Scientist: The target is 5-formyltetrahydrofolate cyclo-ligase from Campylobacterales: MKESHKSDFRKSCIKRLEFSSRFLKFYKDKKTVEKLEKFIELYNFKNILLYIPMSMEVDVLPLINKLRKRQINVFVPFMYKDSFKLVRYRLPLQKKRFGIREPNNSFCIQPRIDLAIVPVVGMDKEWKRIGFGKGMYDRFFYRLDYKPTIVFTQLTLCKANETLSNKYDIQADFVITN

The starting design, a 72-residue minibinder, is: MFEDEVKNGVRTAKKFQNSSKAIINIPLPEDGEPLSEEQLEKLREKVRKALKENGITKPVTLIVGDQTVKVN

A model of the two together, with the target as the first chain:
């Protein structure tokens, strides 16, 4: 019954995000990116985990490009075993294809990040992440020996007024949406 | 009104002790109305009180959706 309720909430968030992405997405992305940029500048973050956006996620590619011009180190997930490793963002991504082209794994010593900008499907009353259910982000952060600042981002706010997560789900320090 | 968001914002402001200022960001639903001037002032005062109770004296800017106000 409780698992069904969490699943129903996740489904409602997906519908909400899909609907939001159909209209004025470029404008909403721009607003969100501007907020993220101000946040990064205020706290002087230098080693940032971002992501390669899917269709209903905030398009952070313009942010990545701006940060790299400012000599800020940007990393993105590279799928590895049951989670991911960090790889430095690189420019074979000019085409609109998901990160299919990492021919060089560019596997190196995993960097220490000070900020992670994490896409979410939703979040619960405790500000804990609700994703697609694969647990990759939760496993990644659980295995770190340090705690970076965690920002959840989504195109439109989808937050439950009840606890739906477990104690291992990651929690936001900040939430930034359009 | 925004109890969880205020608690979370204060918690985060404490986390960045070495910063000379802080931001508390409270997102609004996409279809939500902006706060009235009265609502925003009420929220600002709630945040100011919570910061004081937690010993936070540095400047804090409150962002609620697209609305920005200095708290202290």
């Amino acid at each position: 019954m409780k698992e069904s309720h969490k699943s129903d909430f996740r489904k409602s968030c997906i519908k909400r995000l899909e609907f939001s992405s159909r209209f004025l997405k470029f404008y909403k992305d721009k607003k969100t990116v501007e907020k993220l940029e101000k946040f990064i500048e205020l706290y002087n973050f230098k080693n940032i985990l971002l992501y390669i956006p899917m269709s209903m996620e905030v398009d952070v590619l313009p942010l990545i490009n701006k940060l790299r011009k400012r000599q800020i180190n940007v990393f993105v997930p590279f799928m590895y075993k049951d989670s991911f490793k960090l790889v430095r963002y690189r420019l074979p991504l000019q085409k609109k294809r998901f990160g299919i082209r990492e021919p060089n794994n560019s596997f190196c010593i995993q960097p220490r990040i000070d900020l992670a900008i994490v896409p979410v499907v939703g979040m619960d009353k405790e500000w804990k992440r609700i994703g697609f259910g694969k647990g990759m982000y939760d496993r990644f952060f659980y295995r770190l020996d340090y705690k970076p600042t965690i920002v959840f981002t989504q195109l439109t706010l989808c937050k439950a007024n009840e606890t739906l997560s477990n104690k291992y789900d990651i929690q936001a320090d900040f939430v930034i949406t359009n | 009104m925004f109890e969880d968001e205020v608690k979370n914002g204060v918690r985060t402001a404490k986390k960045f002790q070495n910063s000379s200022k802080a931001i508390i960001n409270i997102p609004l639903p996409e279809d939500g109305e902006p706060l009235s001037e009265e609502q925003l002032e009420k929220l600002r005062e709630k945040v100011r009180k919570a910061l004081k109770e937690n010993g936070i004296t540095k400047p804090v800017t409150l962002i609620v959706g697209d609305q920005t106000v200095k708290v202290n």

Where does it bind?

Colleague: The binder's first helix lies against target Trp127, Asp173 and Phe174, its first strand runs beside target Leu42 and Tyr43, and its acidic loop residues meet target Lys28, Lys31 and Lys35. All structures are computed, and every effect rests on a predicted interface rather than a measurement.

Scientist: Binder Lys21, in a loop, rests on target Leu42. What does Lys21Gln do?

Colleague: It is expected to reduce affinity sharply, leaving no reliable binding pose. Glutamine is shorter and uncharged, but that contact hardly explains so large an effect.

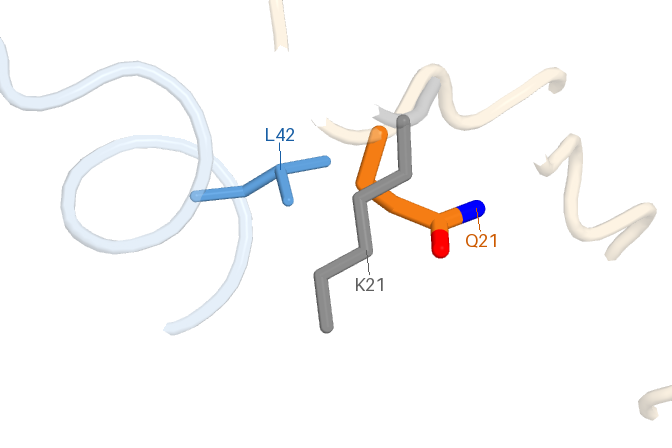
Lys21Gln overlaid on the earlier pose near target Leu42, with the old side chain gray, the new one orange and target residues blue. In every panel, a dashed line is a polar contact in that particular model; the description keeps to bonds found in a majority of the models.

Scientist: And Glu5Ile/Phe16Met/Ser19Val/Pro27Phe? On the target, Glu5 touches Trp127, Phe16 sits among Tyr43, Phe45, Thr149 and Phe174, Ser19 meets Tyr43, and Pro27 meets Leu157 and Val175.

Colleague: This design comes out far behind in the prediction. Without a credible complex, the cause stays hidden among the mutations.

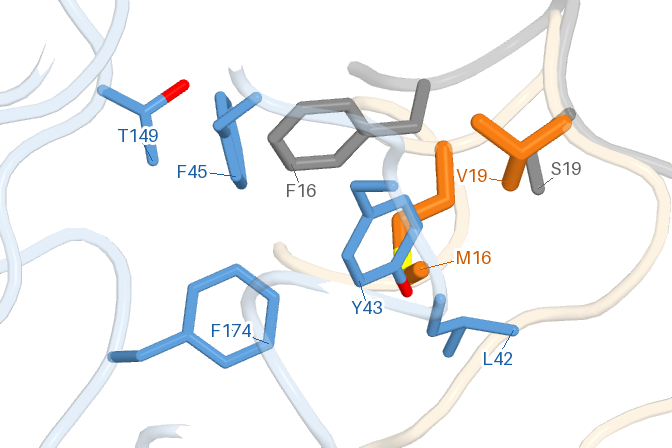
Phe16Met and Ser19Val overlaid on the earlier pose, near target Tyr43, Phe45 and Phe174.

Scientist: What about Glu5Tyr/Lys21Glu/Ala22Ser/Glu30Met? Ala22 grazes target Leu42 and Tyr43, while Glu30 pairs with target Lys28 and hydrogen-bonds to target Ser20 and Thr156.

Colleague: The modelled interaction gets much weaker, and the placement is uncertain. Methionine cannot form Glu30's salt bridge, which may matter, though Lys21 changes too.

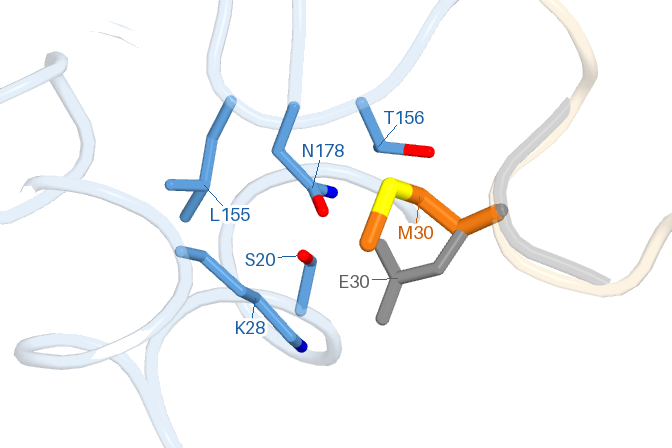
Glu30Met overlaid on the earlier pose, near target Ser20, Lys28 and Thr156.

Scientist: Take Ala22Leu/Ile23Val/Pro27Phe/Leu28Gln. Ile23 contacts target Leu42 and makes a backbone hydrogen bond to target Tyr43; Leu28 brushes target Leu157 and Thr177.

Colleague: It is predicted to be strongly deleterious, with no dependable pose. Losing proline could loosen the loop, but that mutation isn't isolated.

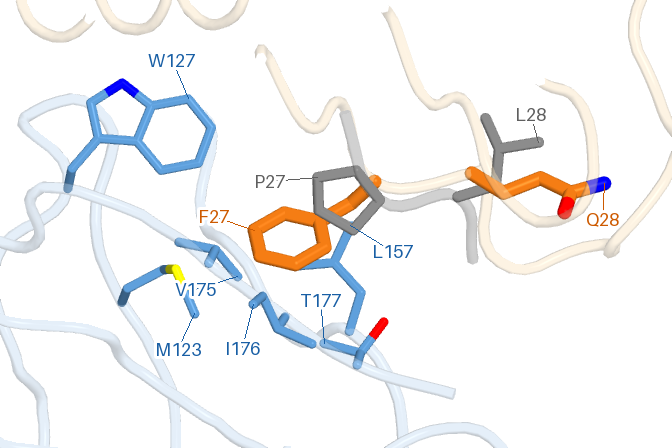
Pro27Phe and Leu28Gln overlaid on the earlier pose, near target Leu157, Val175 and Thr177.

Scientist: How does Phe16His/Ala22Leu fare, changing the helix residue in the aromatic cluster and its neighbour on the strand?

Colleague: It is predicted to be neutral, so the starting design remains the current lead. His16 keeps target Thr149 and Phe174 but loses Tyr43 and Phe45, and Leu22 only skims Tyr43. Apparently phenylalanine's full reach isn't essential.

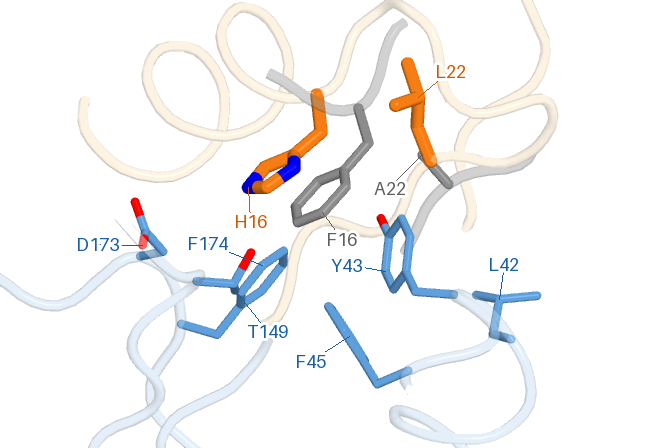
Phe16His and Ala22Leu near target Tyr43, Thr149 and Phe174.

Scientist: Asn8, on the helix, lies against target Trp127. What about Asn8His/Lys21Gln?

Colleague: That is predicted to impair binding severely, and no convincing pose emerges. Lys21Gln does this alone, so we learn little about histidine.

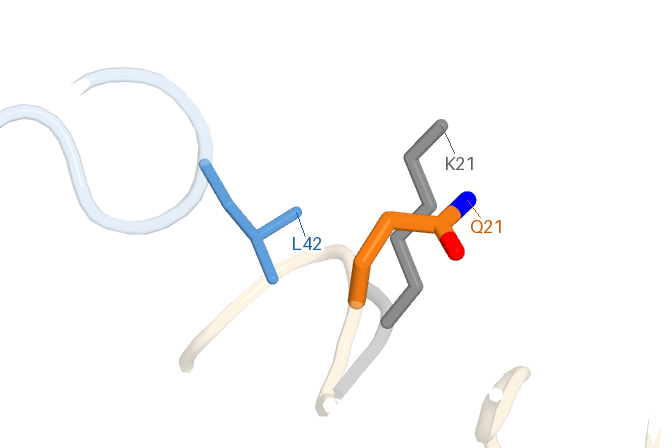
Lys21Gln overlaid on the earlier pose, beside target Leu42.

Scientist: And Lys21Arg/Leu28Ile/Glu30Lys/Asp66Asn? Asp66 forms salt bridges from a loop to target Lys31 and Lys35.

Colleague: It falls far behind in the prediction, without a trustworthy complex. Removing acids and adding a lysine opposite the target's lysines plausibly turns attraction into repulsion.

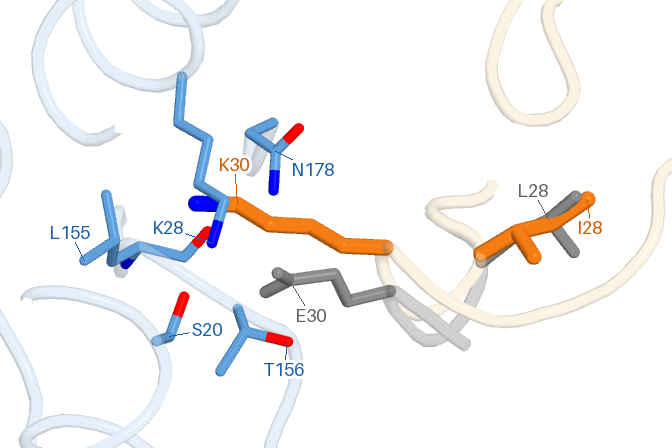
Glu30Lys and Leu28Ile overlaid on the earlier pose, near target Ser20, Lys28 and Thr156.

Scientist: What about Asn8His/Gly32Val? Asn8 meets target Trp127, while loop residue Gly32 has no lasting contact.

Colleague: This is expected to enhance affinity and becomes the current lead. His8 lies against target Trp127 and Asp173 and hydrogen-bonds to the Ala172 backbone, a bond binder Arg11 gives up. Binder Pro29 gains target Leu157, and Glu30 shifts a hydrogen bond from target Thr156 to Asn178. A ring that both packs and hydrogen-bonds probably helps, though Val32, still without steady contact, could act through loop shape.

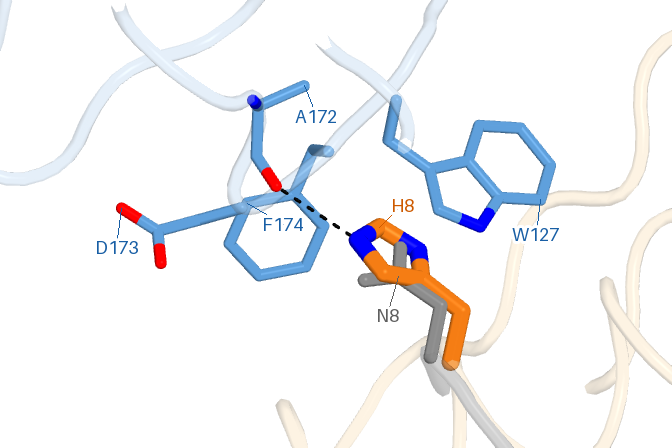
Asn8His near target Trp127, Ala172 and Asp173.

Scientist: Next, Ala22Lys/Glu30Asp? Ala22 skims target Leu42 and Tyr43, and Glu30 reaches target Ser20, Lys28 and Asn178.

Colleague: The modelled interaction gets far weaker, with no settled pose. Aspartate keeps the charge but may be too short, or Lys22 may suit its nonpolar surroundings poorly.

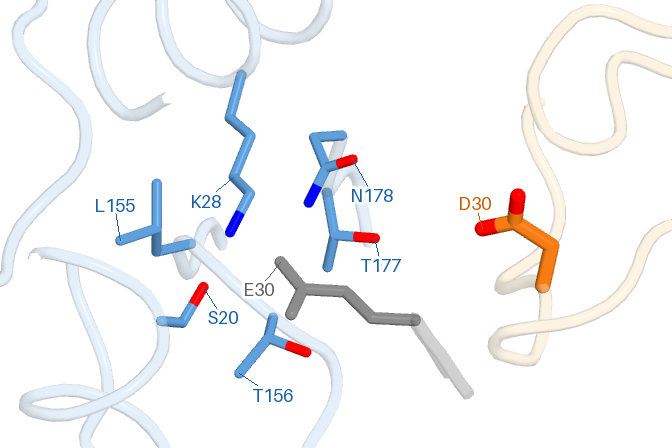
Glu30Asp overlaid on the earlier pose, near target Ser20, Lys28 and Asn178.

Scientist: Consider Phe2Tyr/Ser20Pro/Ala22Leu/Ile23Ala. Binder Phe2 and Ser20 make no steady contact, Ala22 makes little, and Ile23 touches target Leu42 and Tyr43.

Colleague: It comes out ahead in the prediction, and all four carry forward. Ala23 loses Leu42 but keeps the backbone bond to Tyr43, while the other three still touch little or nothing. Those contacts don't explain the gain; proline might stiffen the loop before the strand.

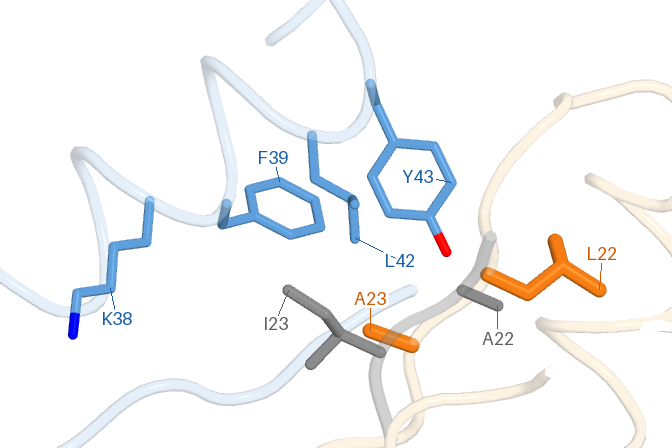
Ile23Ala and Ala22Leu near target Phe39, Leu42 and Tyr43.

Scientist: What does Leu22Ile/Glu30Thr do? Leu22 is marginal at the interface, and Glu30 still pairs with target Lys28.

Colleague: It is predicted to impair binding, so the current lead stands. Ile22 is equally marginal. Thr30 hydrogen-bonds to target Thr156 but loses Ser20, Lys28 and Asn178, the likelier cost.

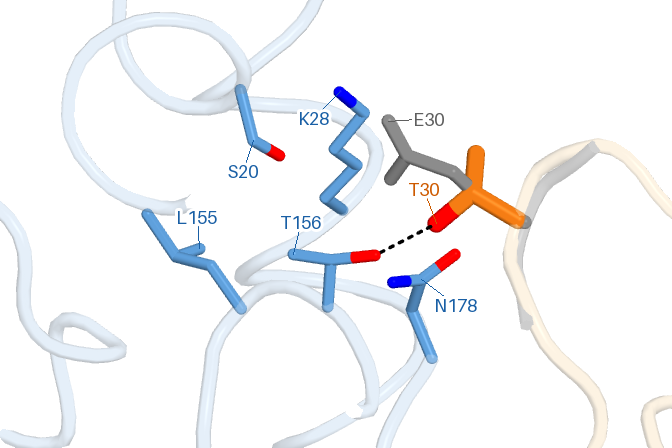
Glu30Thr near target Ser20, Lys28, Thr156 and Asn178.

Scientist: And Ser19Phe, at the loop position touching target Tyr43?

Colleague: It is predicted to be beneficial and joins the current lead. Phe19 packs against Tyr43, as Leu22 now does, although binder Lys21 leaves target Leu42. This mutation stands alone, so it earns the credit, probably because an aromatic ring covers tyrosine better than serine can.

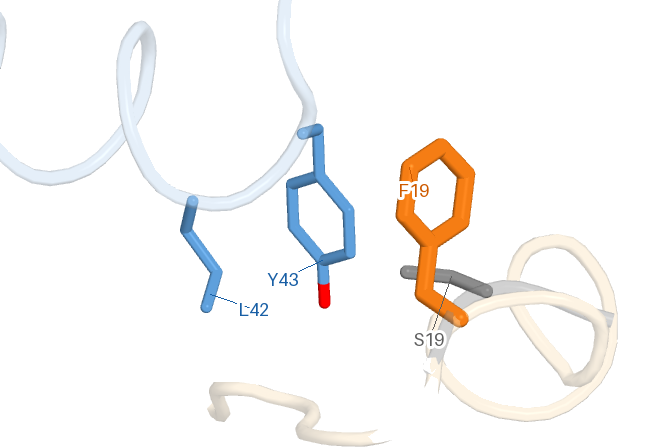
Ser19Phe near target Leu42 and Tyr43.

Scientist: How about His8Ser/Phe16Leu? His8 contacts target Trp127, Ala172 and Asp173, and Phe16 occupies the aromatic cluster.

Colleague: Affinity is expected to drop steeply, and the pose becomes unreliable. Serine probably cannot replace histidine's reach and packing, though leucine may contribute.

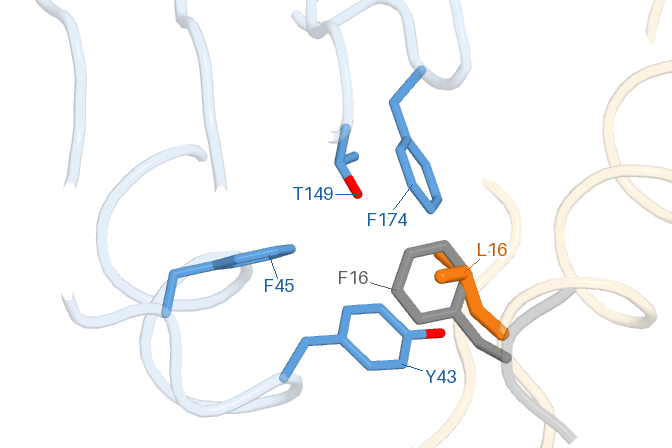
Phe16Leu overlaid on the earlier pose, near target Tyr43, Phe45 and Phe174.

Scientist: Asp4, on the helix, pairs with target Lys125, and Leu22 rests on target Tyr43. What of Asp4Tyr/Leu22Tyr?

Colleague: The design comes out far behind in the prediction, with no assured pose. Tyrosine cannot keep that salt bridge and may crowd position 22; either could be responsible.

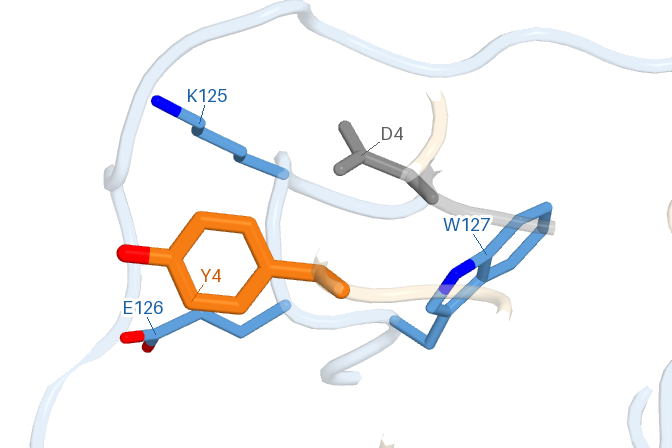
Asp4Tyr near target Lys125, Glu126 and Trp127.

Scientist: And His8Asn/Leu22Phe/Ala23Ser/Glu30His? These residues contact target Trp127, Tyr43 and Lys28, among others.

Colleague: It is predicted to be highly deleterious, and no clear complex forms. Giving up both His8's ring and Glu30's charge could explain it, but the effects can't be separated.

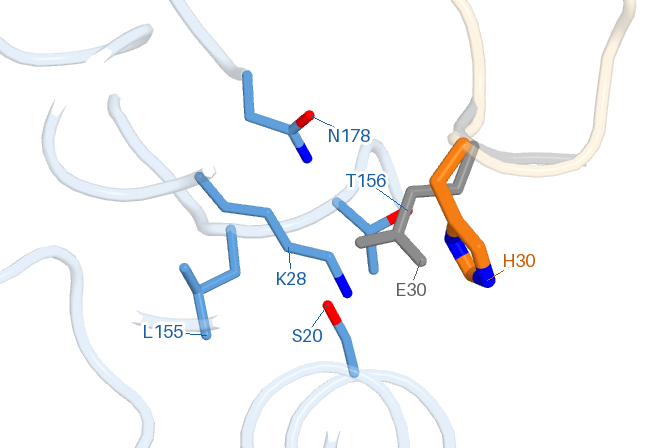
Glu30His overlaid on the earlier pose, near target Ser20, Lys28 and Asn178.

Scientist: What about His8Phe/Arg11Thr? His8 bonds to the target's Ala172 backbone, while Arg11 only brushes target Gln171.

Colleague: The modelled interaction weakens greatly, leaving the placement in doubt. Phenylalanine keeps a ring but cannot make that hydrogen bond, a plausible cause, though Arg11 may matter too.

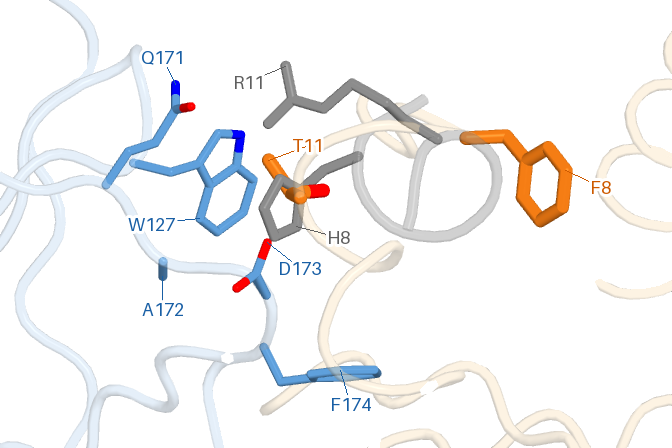
His8Phe and Arg11Thr overlaid on the earlier pose, near target Trp127, Gln171 and Ala172.

Scientist: And Asn72Gln, at the binder's C-terminus, which has no steady target contact?

Colleague: Predicted binding is essentially unchanged, and the mutation isn't kept. Gln72 also stays clear of the target.

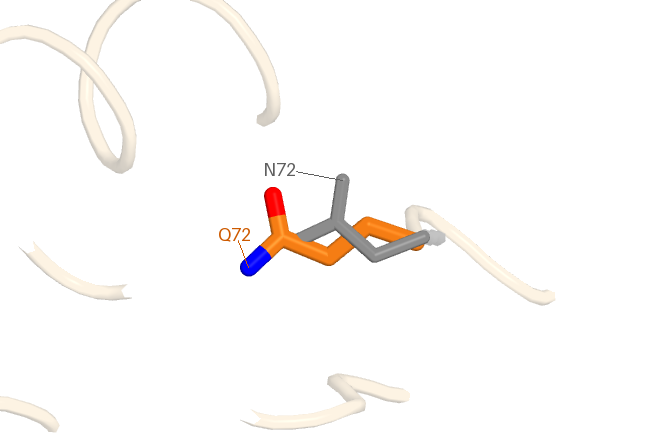
Asn72Gln, with no target residue close enough to draw.

Scientist: What about Phe16Met/Asn25Ile? Phe16 sits in the aromatic cluster, and Asn25, on the strand, hydrogen-bonds to the target's Val175 backbone.

Colleague: It is predicted to improve binding, and both are kept. Met16 retains target Tyr43 and Thr149 but loses Phe45 and Phe174. Ile25 trades the hydrogen bond for packing against target Phe39, Phe174 and Ile176, while binder Lys21 regains target Leu42. Burying that hydrophobic patch likely drives the gain, though neither mutation is isolated.

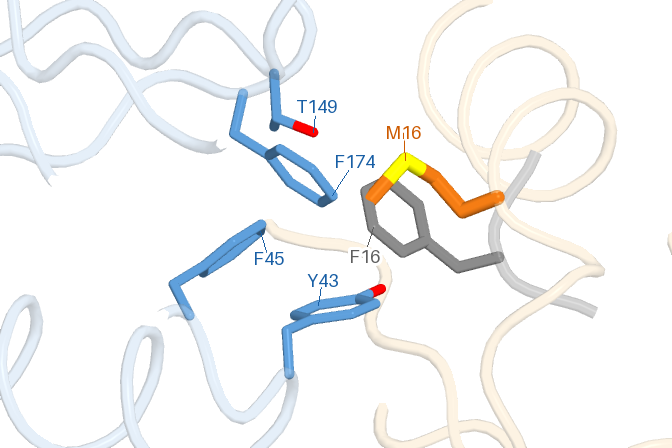
Phe16Met near target Tyr43, Phe45, Thr149 and Phe174.

Scientist: Which design is best overall?

Colleague: That last one, which has a confidently modelled interface and comes out far ahead of the start in the prediction. It carries Phe2Tyr/Asn8His/Phe16Met/Ser19Phe/Ser20Pro/Ala22Leu/Ile23Ala/Asn25Ile/Gly32Val: MYEDEVKHGVRTAKKMQNFPKLAIIIPLPEDVEPLSEEQLEKLREKVRKALKENGITKPVTLIVGDQTVKVN

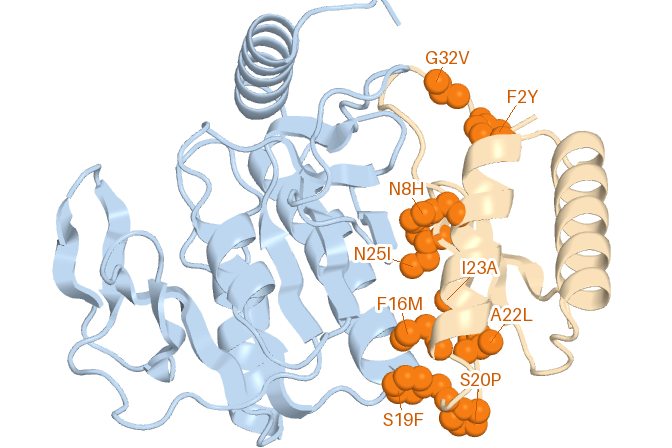
The final complex, with the target pale blue, the binder pale orange and side chains that differ from the start as orange spheres.

Scientist: So what does this target want from a binder?

Colleague: The predictions favor a hydrophobic centre: an aromatic residue at binder position 19 against target Tyr43, and isoleucine at 25 against target Phe39, Phe174 and Ile176, with methionine at 16 alongside. Alanine suffices at 23, where the backbone bonds to target Tyr43. Position 8 appears to want histidine, which packs on target Trp127 while bonding to the Ala172 backbone.

Around that centre, they favor binder Asp4, Glu30 and Asp66 facing the target's lysines, and Pro27 against target Leu157. They argue against shortening, neutralizing or reversing Glu30, and against aromatic rings at 22, although those changes always come with others. Lys21 is best left alone, since every design replacing it loses its predicted pose, for reasons its contacts don't reveal.